Q: The target is a zinc-finger domain-containing protein from Rubrobacter tropicus, possibly one domain of it: MFDREIFKAVVGEIDDTREVEKLGCDDCFERVDGFIEAELSGLNASEAMPLVHEHLYICGECRDEFGALLEALRAVEDPSSPVPEVLDRLWRRVTPSYAR
The starting binder is an antibody Fv, given as heavy chain (HC) then light chain (LC), each numbered straight along the sequence shown: VH: EVQLQQSGTVLARPGASVKMSCEASGYTFTDYFMHWVKQRPGQGLEWIGAINPENGKTSYIQKFKGKAKLTAVTSTTSVYMELSSLTNEDSAVYYCTLEYHGPYFAYWGQGTLVTVSA VL: EIVLTQSPVTLSVTPGDSVSLSCRASRDVESLLHWFQQTSHESPRLLIKYASTLLSGIPSRFSGSGSGTDFTLSINSVETEDFGMYFCQQVEDEPLTFGGGTKLEIK

Structure prediction before any mutation:
């Protein structure tokens, strides 16, 4: 089942923060699992949750925590699963060489 | 509102260097990355590289490493690109463009025309 | 480096025609592909981000589709202001790259 209701909830969070120009670190941390889940569900996480993407782009501390979370998720996956590749692409998306 | 204002047309001789500017306004300068794009007359778009104004970190496509140098000056909210050892192949319009709120480019400067001739 | 191949190189149409422009990536770029329009003597204008999301202020006759390696920009009922160059851009991996462009010209 495609989780359009879960996606609508994630997009609704974006709509709720649309009037706020930037997320704080706590708000980002609360949403990062939804960010990962959106990508794993076949959505574009950066488009669905643009303020999370932006914060991970800017804040090195949150980016480091995100990287550790992705590494943990990769470690529990079957090597033949497509999940590690998806997580690697998501990581590259928030870690352009000029952002570090 | 976000605006990018570029410096004026440059006429240069082969072997010289040129430094052009992109002055940004309407947003928090150090939060977002500035990119540069080259377009020769009647040609397509070529990505040169990017700079993080907060820390000066840069990335360049290989052919522009050692050719282009990006710097940022926070006090004037400006990014500069210096092109060295100019040749006729450097004659082009150079755009600055802003990566704003995501990895896409909705805001562009008006372009700086560089003409290199003997 | 990811190569984007646009076709056709030139597309000649009469106002009112509907057209499709192709962009093919040398490897999977997911949906991290954007479309630009450039009319003479102006800066590129972002039309579509993330393969299919229309930017605010862009006429609804423009649409984008595709993912992975095969992408299409469609223009329903071309208008006279639509003539010019169209470029795709990928942002999946550095270096960022553009396609060679499609020229949309009046027949």
């Amino acid at each position: 089942m495609f989780d359009r209701e879960i996606f609508k909830a994630v997009v609704g969070e974006i709509d709720d923060t649309r009037e706020v120009e930037k997320l704080g670190c706590d708000d980002c941390f609360e949403r990062v699992d939804g960010f990962i889940e959106a990508e794993l569900s076949g959505l574009n996480a950066s488009e669905a949750m643009p303020l999370v993407h932006e914060h991970l782009y800017i804040c090195g501390e949150c980016r480091d925590e995100f990287g550790a979370l992705l590494e943990a998720l990769r470690a529990v996956e079957d090597p033949s699963s497509p999940v590690p590749e998806v997580l690697d692409r998501l990581w590259r998306r928030v870690t352009p060489s000029y952002a570090r | 509102e976000v605006q990018l204002q570029q410096s004026g047309t440059v006429l240069a001789r082969p072997g010289a260097s040129v430094k052009m500017s992109c002055e940004a306004s309407g947003y928090t300068f150090t939060d977002y990355f500035m990119h540069w794009v080259k377009q020769r007359p009647g040609q397509g778009l070529e990505w040169i590289g990017a700079i993080n104004p907060e820390n000066g970190k840069t990335s360049y496509i290989q052919k522009f490493k050692g050719k282009a140098k990006l710097t940022a000056v926070t006090s004037t909210t400006s990014v500069y690109m210096e092109l060295s050892s100019l040749t006729n192949e450097d004659s082009a319009v150079y755009y600055c463009t802003l990566e704003y709120h995501g990895p896409y480019f909705a805001y562009w400067g008006q372009g700086t025309l560089v003409t290199v001739s003997a | 480096e990811i190569v984007l191949t646009q076709s056709p190189v030139t597309l000649s149409v009469t106002p009112g025609d509907s057209v499709s422009l192709s962009c093919r990536a040398s490897r999977d770029v997911e949906s991290l592909l954007h479309w630009f329009q450039q009319t003479s003597h102006e800066s590129p204008r972002l039309l579509i981000k993330y393969a299919s999301t229309l930017l605010s202020g862009i006429p609804s006759r423009f649409s984008g589709s595709g993912s992975g390696t095969d992408f299409t920009l469609s223009i329903n009922s071309v208008e006279t202001e639509d003539f010019g160059m169209y470029f795709c851009q990928q942002v999946e991996d550095e270096p960022l790259t553009f396609g060679g462009g499609t020229k949309l010209e009046i027949k």
Structures and outcomes here are computed, not measured: each effect is read from how a structure prediction model scores the interface. The first mutant is HC Y32R + LC E30D. What does it change?

A: HC Tyr32, in CDR-H1, contacts the target's Glu54 and hydrogen-bonds to it. LC Glu30, in CDR-L1, forms salt bridges with the target's Arg89 and Arg93, though it also sits near the target's Glu39, a like charge. The mutant is predicted to bind worse, so the starting design stays the incumbent. HC Arg32 does gain a salt bridge with Glu54, but LC Asp30 keeps only the one with Arg93. The shorter acid probably cannot serve both arginines, though the pair of mutations leaves the blame unassigned.

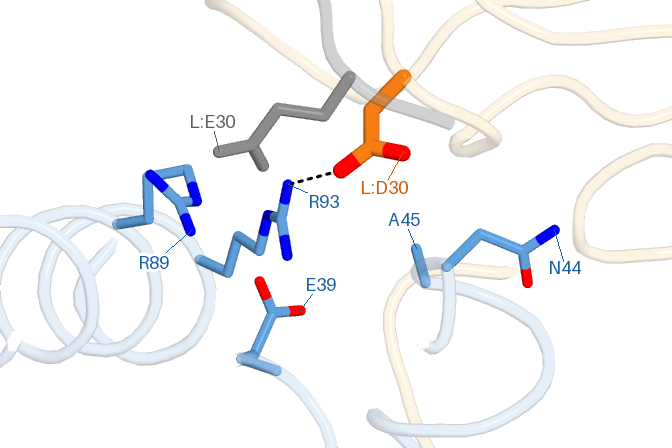
LC E30D near the target's Glu39, Arg89 and Arg93, with the old side chain in gray, the new one in orange and the target's residues in blue. Dashes in these pictures mark polar contacts in a single prediction; some don't hold up in repeat predictions, and the text doesn't count them.

Q: Next, from the same incumbent, HC H101N + LC D28Y?

A: HC His101, in CDR-H3, hydrogen-bonds to the target's Glu54 and rests against it. LC Asp28, in CDR-L1, forms a salt bridge with the target's Arg89. Predicted binding is unchanged, and the incumbent stays. HC Asn101 makes only slight contact with the target's Arg18 and Glu54, while LC Tyr28 lies against Arg89 in place of the salt bridge. An aromatic ring can sit well against an arginine side chain, so a gain at LC 28 may be offsetting a loss at HC 101, but this mutant cannot separate them.

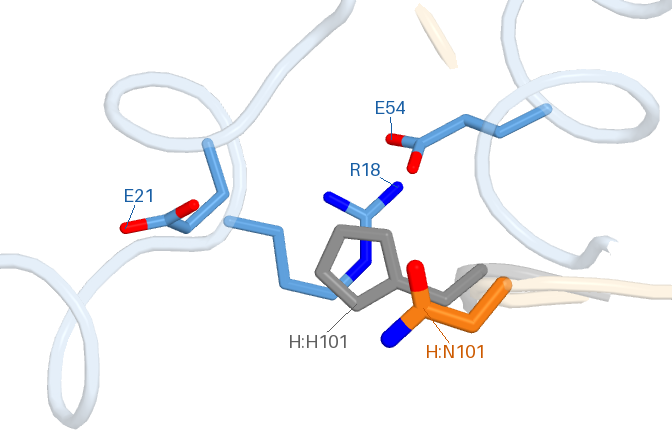
HC H101N, with the target's Arg18, Glu21 and Glu54.

Q: What about HC E99Y alone?

A: HC Glu99, in CDR-H3, hydrogen-bonds to two target tyrosines, Tyr57 and Tyr98, and lies against Tyr57. With tyrosine in its place, computed binding goes down sharply, and the incumbent is kept. The model no longer settles on a credible way for the pair to dock, so there are no new contacts to interpret. The mutation swaps a compact, charged hydrogen-bonding group for a bulky neutral ring, which is probably a poor substitute between those tyrosines.

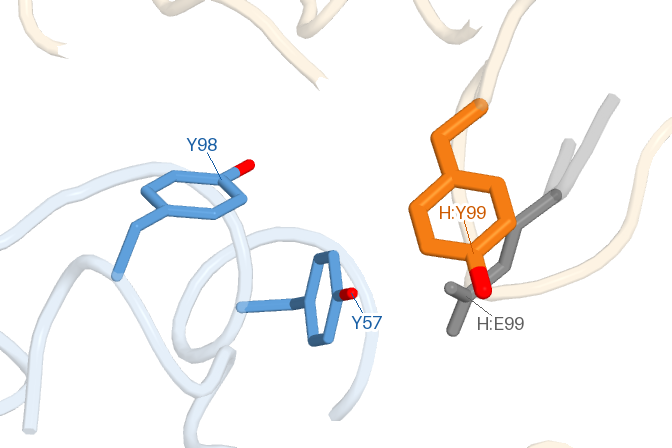
HC E99Y beside the target's Tyr57 and Tyr98.

Q: And HC Y100K + LC E94R?

A: HC Tyr100, in CDR-H3, has no lasting contact with the target. LC Glu94, in CDR-L3, hydrogen-bonds to both the side chain and the backbone of the target's Ser97 and also touches Tyr98. The mutant is far less likely to bind, by the model, and the incumbent remains. Again the docked arrangement is lost. Both mutations add positive charge facing a target already rich in arginine, and LC E94R also reverses a charge, so repulsion is a plausible cause; which mutation matters more is unknown.

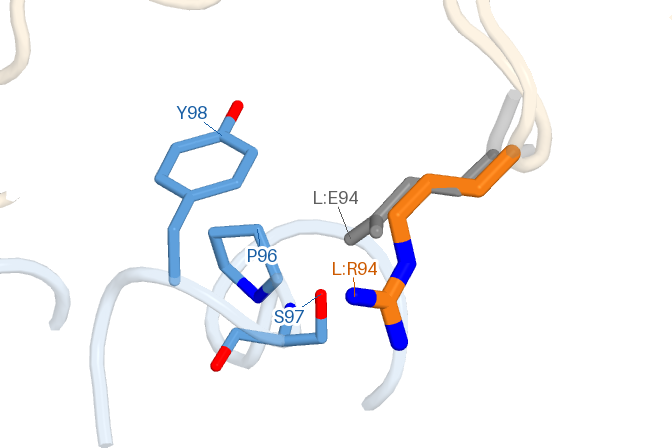
LC E94R, laid onto the earlier design's pose, near the target's Pro96, Ser97 and Tyr98.

Q: HC K57T is a single mutation in CDR-H2. How does it fare?

A: HC Lys57 lies along the target's Tyr98 and Arg100 and hydrogen-bonds to the backbone of Arg100. The calculation sees no real difference after the mutation, so the incumbent stays. HC Thr57 hydrogen-bonds to Tyr98 instead, and the binder shifts a little: HC Phe33 lets go of the target's Tyr57, while HC Tyr32 moves onto it. Small polar threonine seems able to stand in for lysine here, with losses and gains roughly balancing.

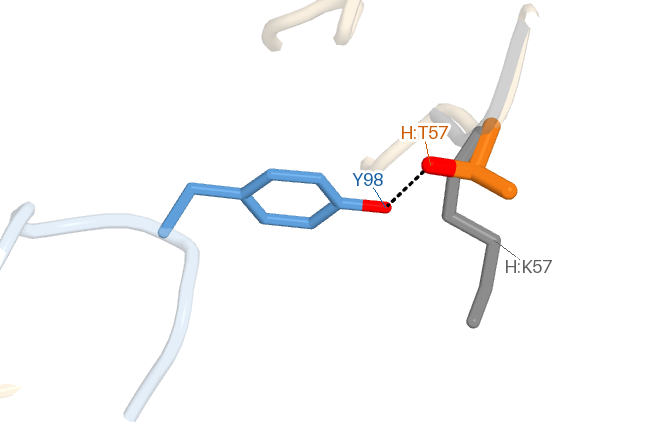
HC K57T at the target's Tyr98, with the old binder laid onto the new pose.

Q: LC D28F, also alone?

A: LC Asp28 is the CDR-L1 residue that forms a salt bridge with the target's Arg89. The mutant is favored by the calculation and becomes the new incumbent. LC Phe28 gives up the charge pairing and lies against Arg89 instead, while LC Glu30 loses its own contact with that arginine. The likely reason is that a broad aromatic face covers the arginine side chain better than a short acid does.

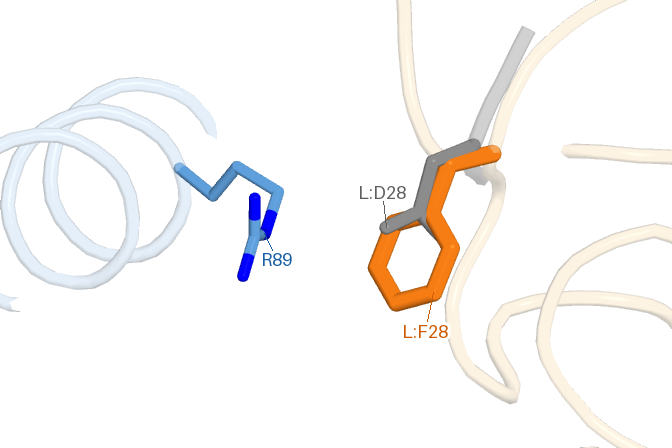
LC D28F against the target's Arg89.

Q: With LC Phe28 carried forward, what does LC E94N do?

A: LC Glu94 still holds the target's Ser97 through side-chain and backbone hydrogen bonds and touches Tyr98. Predicted binding is reduced, and the LC D28F design remains the incumbent. LC Asn94 has only faint contact with Ser97, Tyr98 and Arg100. The binder also shifts, with HC Phe33 leaving the target's Tyr57 and Ala99 and HC Ala50 leaving Tyr98. Asparagine is shorter and uncharged, so it probably cannot hold this loop as glutamate does.

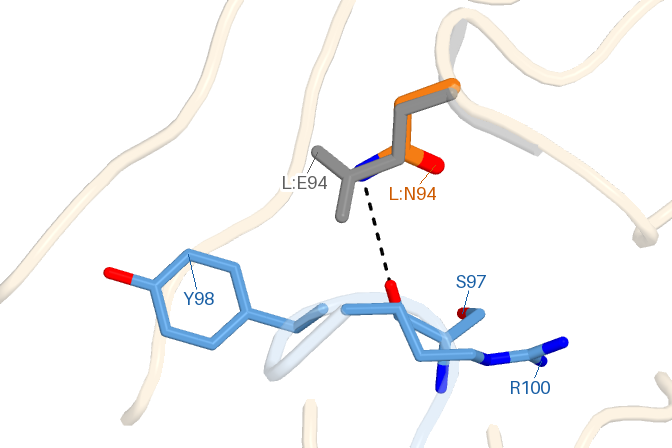
LC E94N near the target's Ser97, Tyr98 and Arg100, with the old binder laid onto the new pose.

Q: HC S59T + LC L55R?

A: HC Ser59, in CDR-H2, hydrogen-bonds to the target's Ser97 and touches Tyr98. LC Leu55, in CDR-L2, only grazes the target's Asp16. Together the mutations leave computed binding about where it was, and the incumbent stands. HC Thr59 keeps the old contacts and adds a hydrogen bond to the backbone of Tyr98, and LC Arg55 gains a salt bridge with Asp16. Against that, LC Glu94 loses its contact with Tyr98. The contacts alone don't show why two apparent gains bring no net benefit.

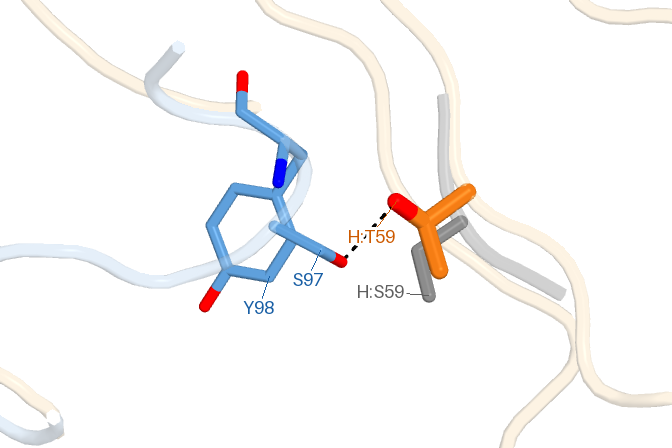
HC S59T with the target's Ser97 and Tyr98.

Q: HC N55T + LC S31Y?

A: HC Asn55, in CDR-H2, lightly touches the target's Tyr98, Ala99 and Arg100. LC Ser31, in CDR-L1, hydrogen-bonds to the target's Asn44. This mutant is strongly disfavored by the calculation, and the incumbent is retained. HC Thr55 keeps only a faint contact with Arg100. LC Tyr31 drops the bond to Asn44 and lies against the target's Met49. The pose shifts, and LC Asp93 loses its salt bridge with the target's Arg92. The much larger tyrosine may force the light chain to move, but the two mutations were not tested apart.

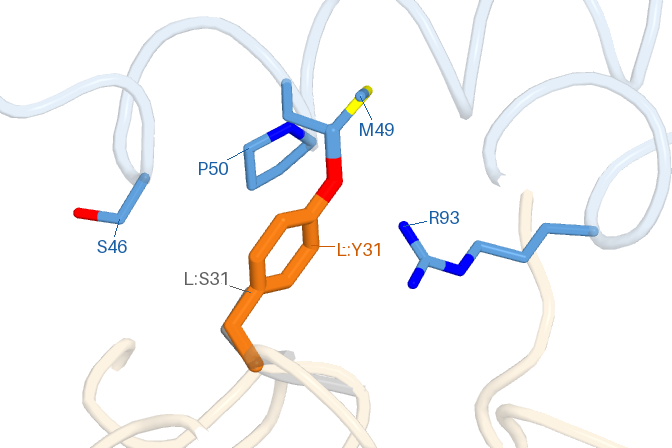
LC S31Y near the target's Ser46, Met49, Pro50 and Arg93, with the old binder laid onto the new pose.

Q: HC Y107N + LC L32E puts a new acid near the target's arginines. What follows?

A: HC Tyr107, in CDR-H3, has no steady contact with the target, and LC Leu32, in CDR-L1, rests against the target's Arg93. Computed binding goes down by a wide margin, so the incumbent holds. Yet LC Glu32 forms a salt bridge with Arg93 and a hydrogen bond to Asn44, and HC Asn107 is as idle as the tyrosine was. Elsewhere, HC His101 loses its hydrogen bond to Glu54 and HC Pro103 its contact with His53. These contacts do not account for so large a drop.

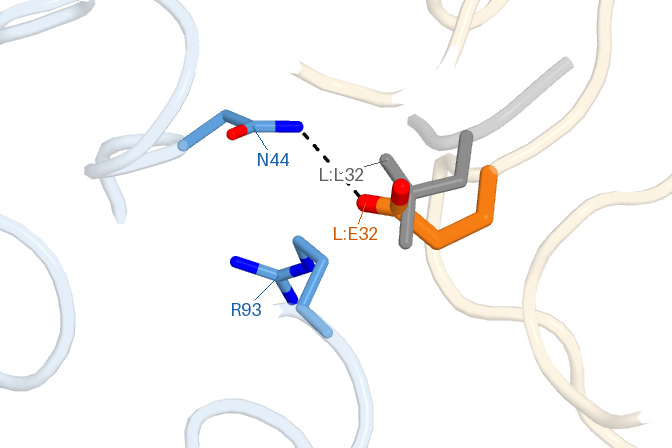
LC L32E with the target's Asn44 and Arg93.

Q: HC K57E + HC E99N?

A: HC Lys57 reaches the target's Tyr98 and Arg100, and HC Glu99 hydrogen-bonds to Tyr57 and Tyr98. The mutant is predicted to bind far worse, and the incumbent is unchanged. No trustworthy docking emerges. Since HC K57T alone is tolerated and HC E99Y alone is not, suspicion falls on the loss of HC Glu99, but the charge reversal at HC 57 could contribute too.

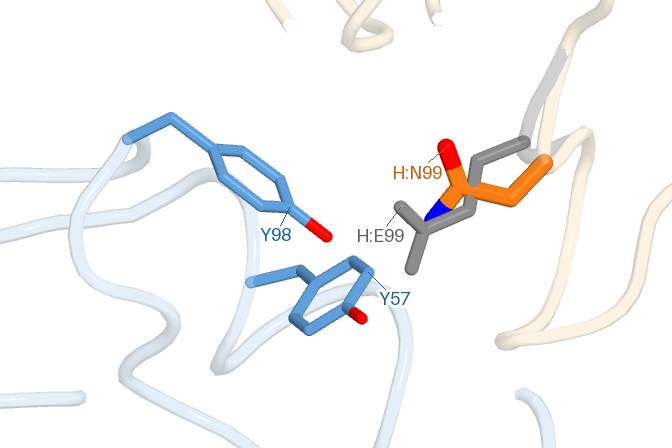
HC E99N, laid onto the earlier design's pose, near the target's Tyr57 and Tyr98.

Q: HC Y32F + HC F33Y effectively swaps two neighbors in CDR-H1. Does the order matter?

A: HC Tyr32 hydrogen-bonds to the target's Glu54, while HC Phe33 nestles among Tyr57, Tyr98 and Ala99. The swapped mutant is less likely to bind, by the model, and the incumbent stays. The binder docks differently: HC Phe32 touches Tyr57 and Ile58, and HC Tyr33 keeps only Tyr98. Phenylalanine has no hydroxyl with which to bond to Glu54, which probably contributes, though the share of each mutation is unresolved.

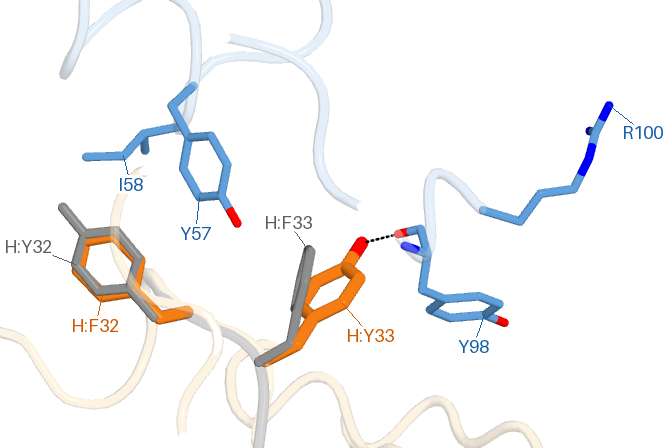
HC Y32F + HC F33Y near the target's Tyr57, Ile58, Tyr98 and Arg100, with the old binder laid onto the new pose.

Q: LC L32F + LC E92D?

A: LC Leu32 rests against the target's Arg93, and LC Glu92, in CDR-L3, forms a salt bridge with Arg92. Predicted binding is improved, and this mutant, which also carries LC D28F, is the new incumbent. LC Phe32 touches Asn44 and Ser46 as well as Arg93. LC Asp92 forms salt bridges with both Arg92 and Arg93, and its backbone hydrogen-bonds to Arg92. A larger ring and a retained negative charge both suit this basic patch, but the credit has to be shared.

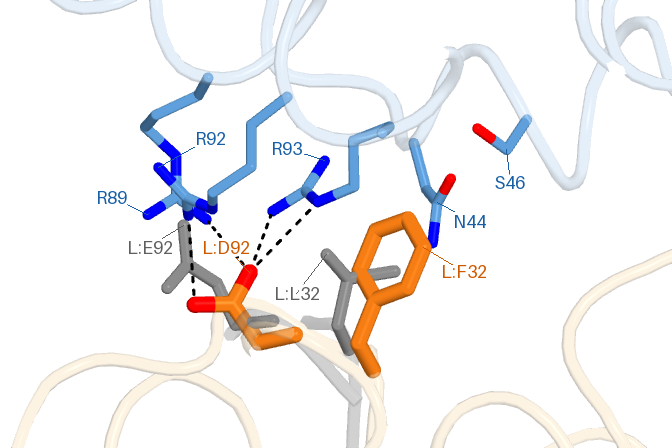
LC L32F + LC E92D among the target's Asn44, Ser46, Arg89, Arg92 and Arg93.

Q: On that design, HC Y32S + LC S52Y?

A: HC Tyr32 now touches the target's Lys22 as well as Glu54, and still hydrogen-bonds to Glu54. LC Ser52, in CDR-L2, only brushes the target's Lys8. The mutant is heavily disfavored by the calculation, and the incumbent stays. HC Ser32 has no steady contact left, and LC Tyr52 does no more than the serine did. LC Glu94 also loses some contact with Ser97. Serine is probably too small to replace the tyrosine, though LC S52Y cannot be cleared.

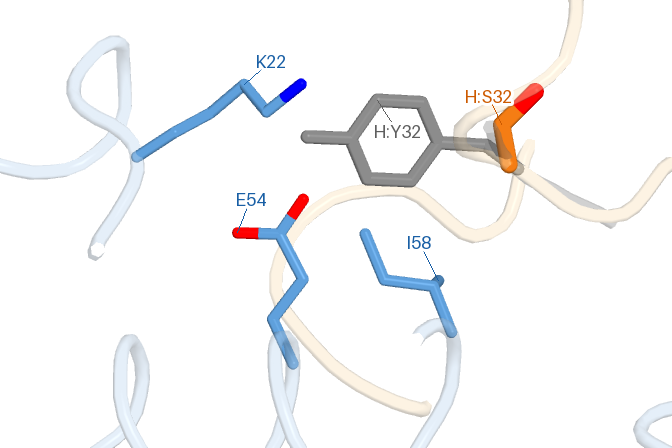
HC Y32S near the target's Lys22, Glu54 and Ile58.

Q: HC F33P, alone?

A: HC Phe33 fills the space among the target's Tyr57, Tyr98 and Ala99. Computed binding drops steeply, and the incumbent is kept. HC Pro33 touches only Tyr98, the pose shifts, and HC His35 and HC Lys57 lose their contact with Tyr98. Proline is smaller and not aromatic, so it likely leaves this space underfilled.

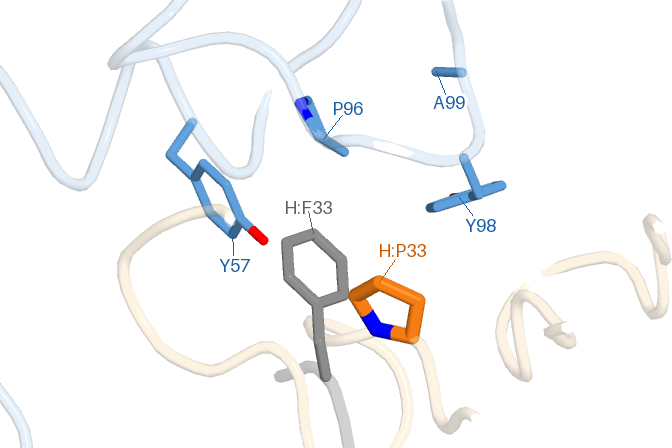
HC F33P near the target's Tyr57, Pro96, Tyr98 and Ala99.

Q: HC P103L?

A: HC Pro103, in CDR-H3, sits against the target's His53. The mutant is predicted to bind worse, and the incumbent is not replaced. HC Leu103 still touches His53, but LC Phe28 loses its contact with Arg89. Why a change here should disturb that distant contact is not clear from the model.

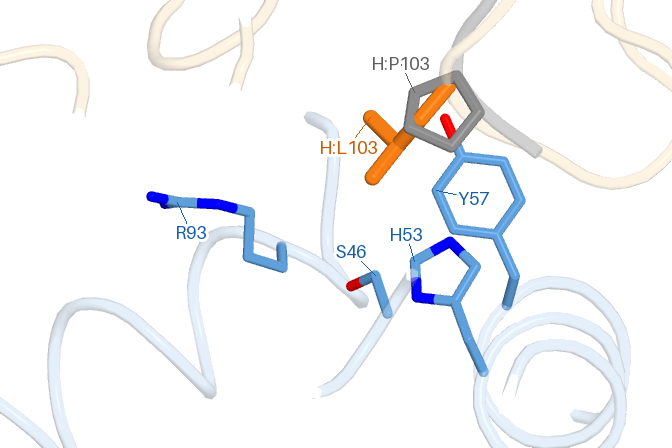
HC P103L near the target's Ser46, His53, Tyr57 and Arg93.

Q: Which design finishes as the best?

A: It is the incumbent carrying LC D28F + L32F + E92D, with the heavy chain untouched. It is predicted to bind better than the starting design, and the model has moderate confidence in its interface. The sequences are: VH: EVQLQQSGTVLARPGASVKMSCEASGYTFTDYFMHWVKQRPGQGLEWIGAINPENGKTSYIQKFKGKAKLTAVTSTTSVYMELSSLTNEDSAVYYCTLEYHGPYFAYWGQGTLVTVSA VL: EIVLTQSPVTLSVTPGDSVSLSCRASRFVESFLHWFQQTSHESPRLLIKYASTLLSGIPSRFSGSGSGTDFTLSINSVETEDFGMYFCQQVDDEPLTFGGGTKLEIK

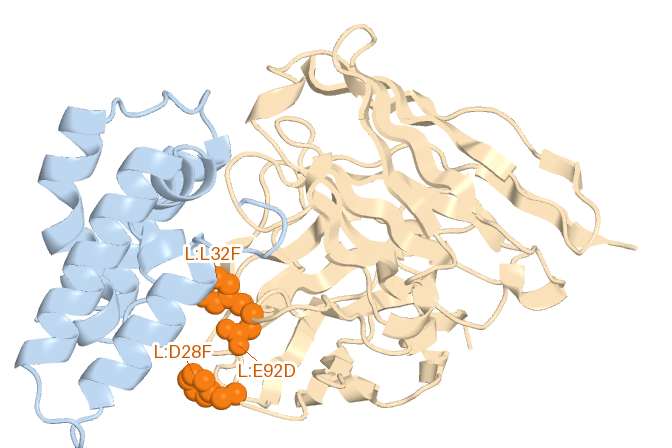
The whole final complex, with the target in pale blue, the binder in pale orange and the side chains that differ from the start as orange spheres.

Q: So what does this target want from a binder?

A: The predictions favor gripping two regions. The first is the C-terminal loop around the target's Tyr98, together with Tyr57 on a nearby helix. HC 33 needs a phenylalanine: proline alone is costly, and tyrosine does worse in the swapped pair. HC 99 calls for glutamate, since tyrosine fails alone and asparagine fails alongside HC K57E. LC 94 also wants glutamate to hold Ser97; asparagine alone is worse, and arginine fails in a pair. HC 57 is more forgiving, accepting threonine.

The second is the arginine patch of Arg89, Arg92 and Arg93. Here the predictions favor aromatic rings combined with acids. Phenylalanine at LC 28 helps by itself. Phenylalanine at LC 32 and aspartate at LC 92 help together, their separate shares unknown. Glutamate at LC 30 looks worth keeping, though aspartate there was tried only alongside another mutation.

Between these regions, tyrosine at HC 32 appears best for meeting Glu54; arginine, phenylalanine and serine all do worse, but always in company. Proline at HC 103 is better left alone. The patterns to avoid are added positive charge near the arginines, shrinking the residues that fill the space around Tyr98, and trusting a new salt bridge by itself: those gained at HC 32, LC 55 and LC 32 all came in mutants with no predicted improvement.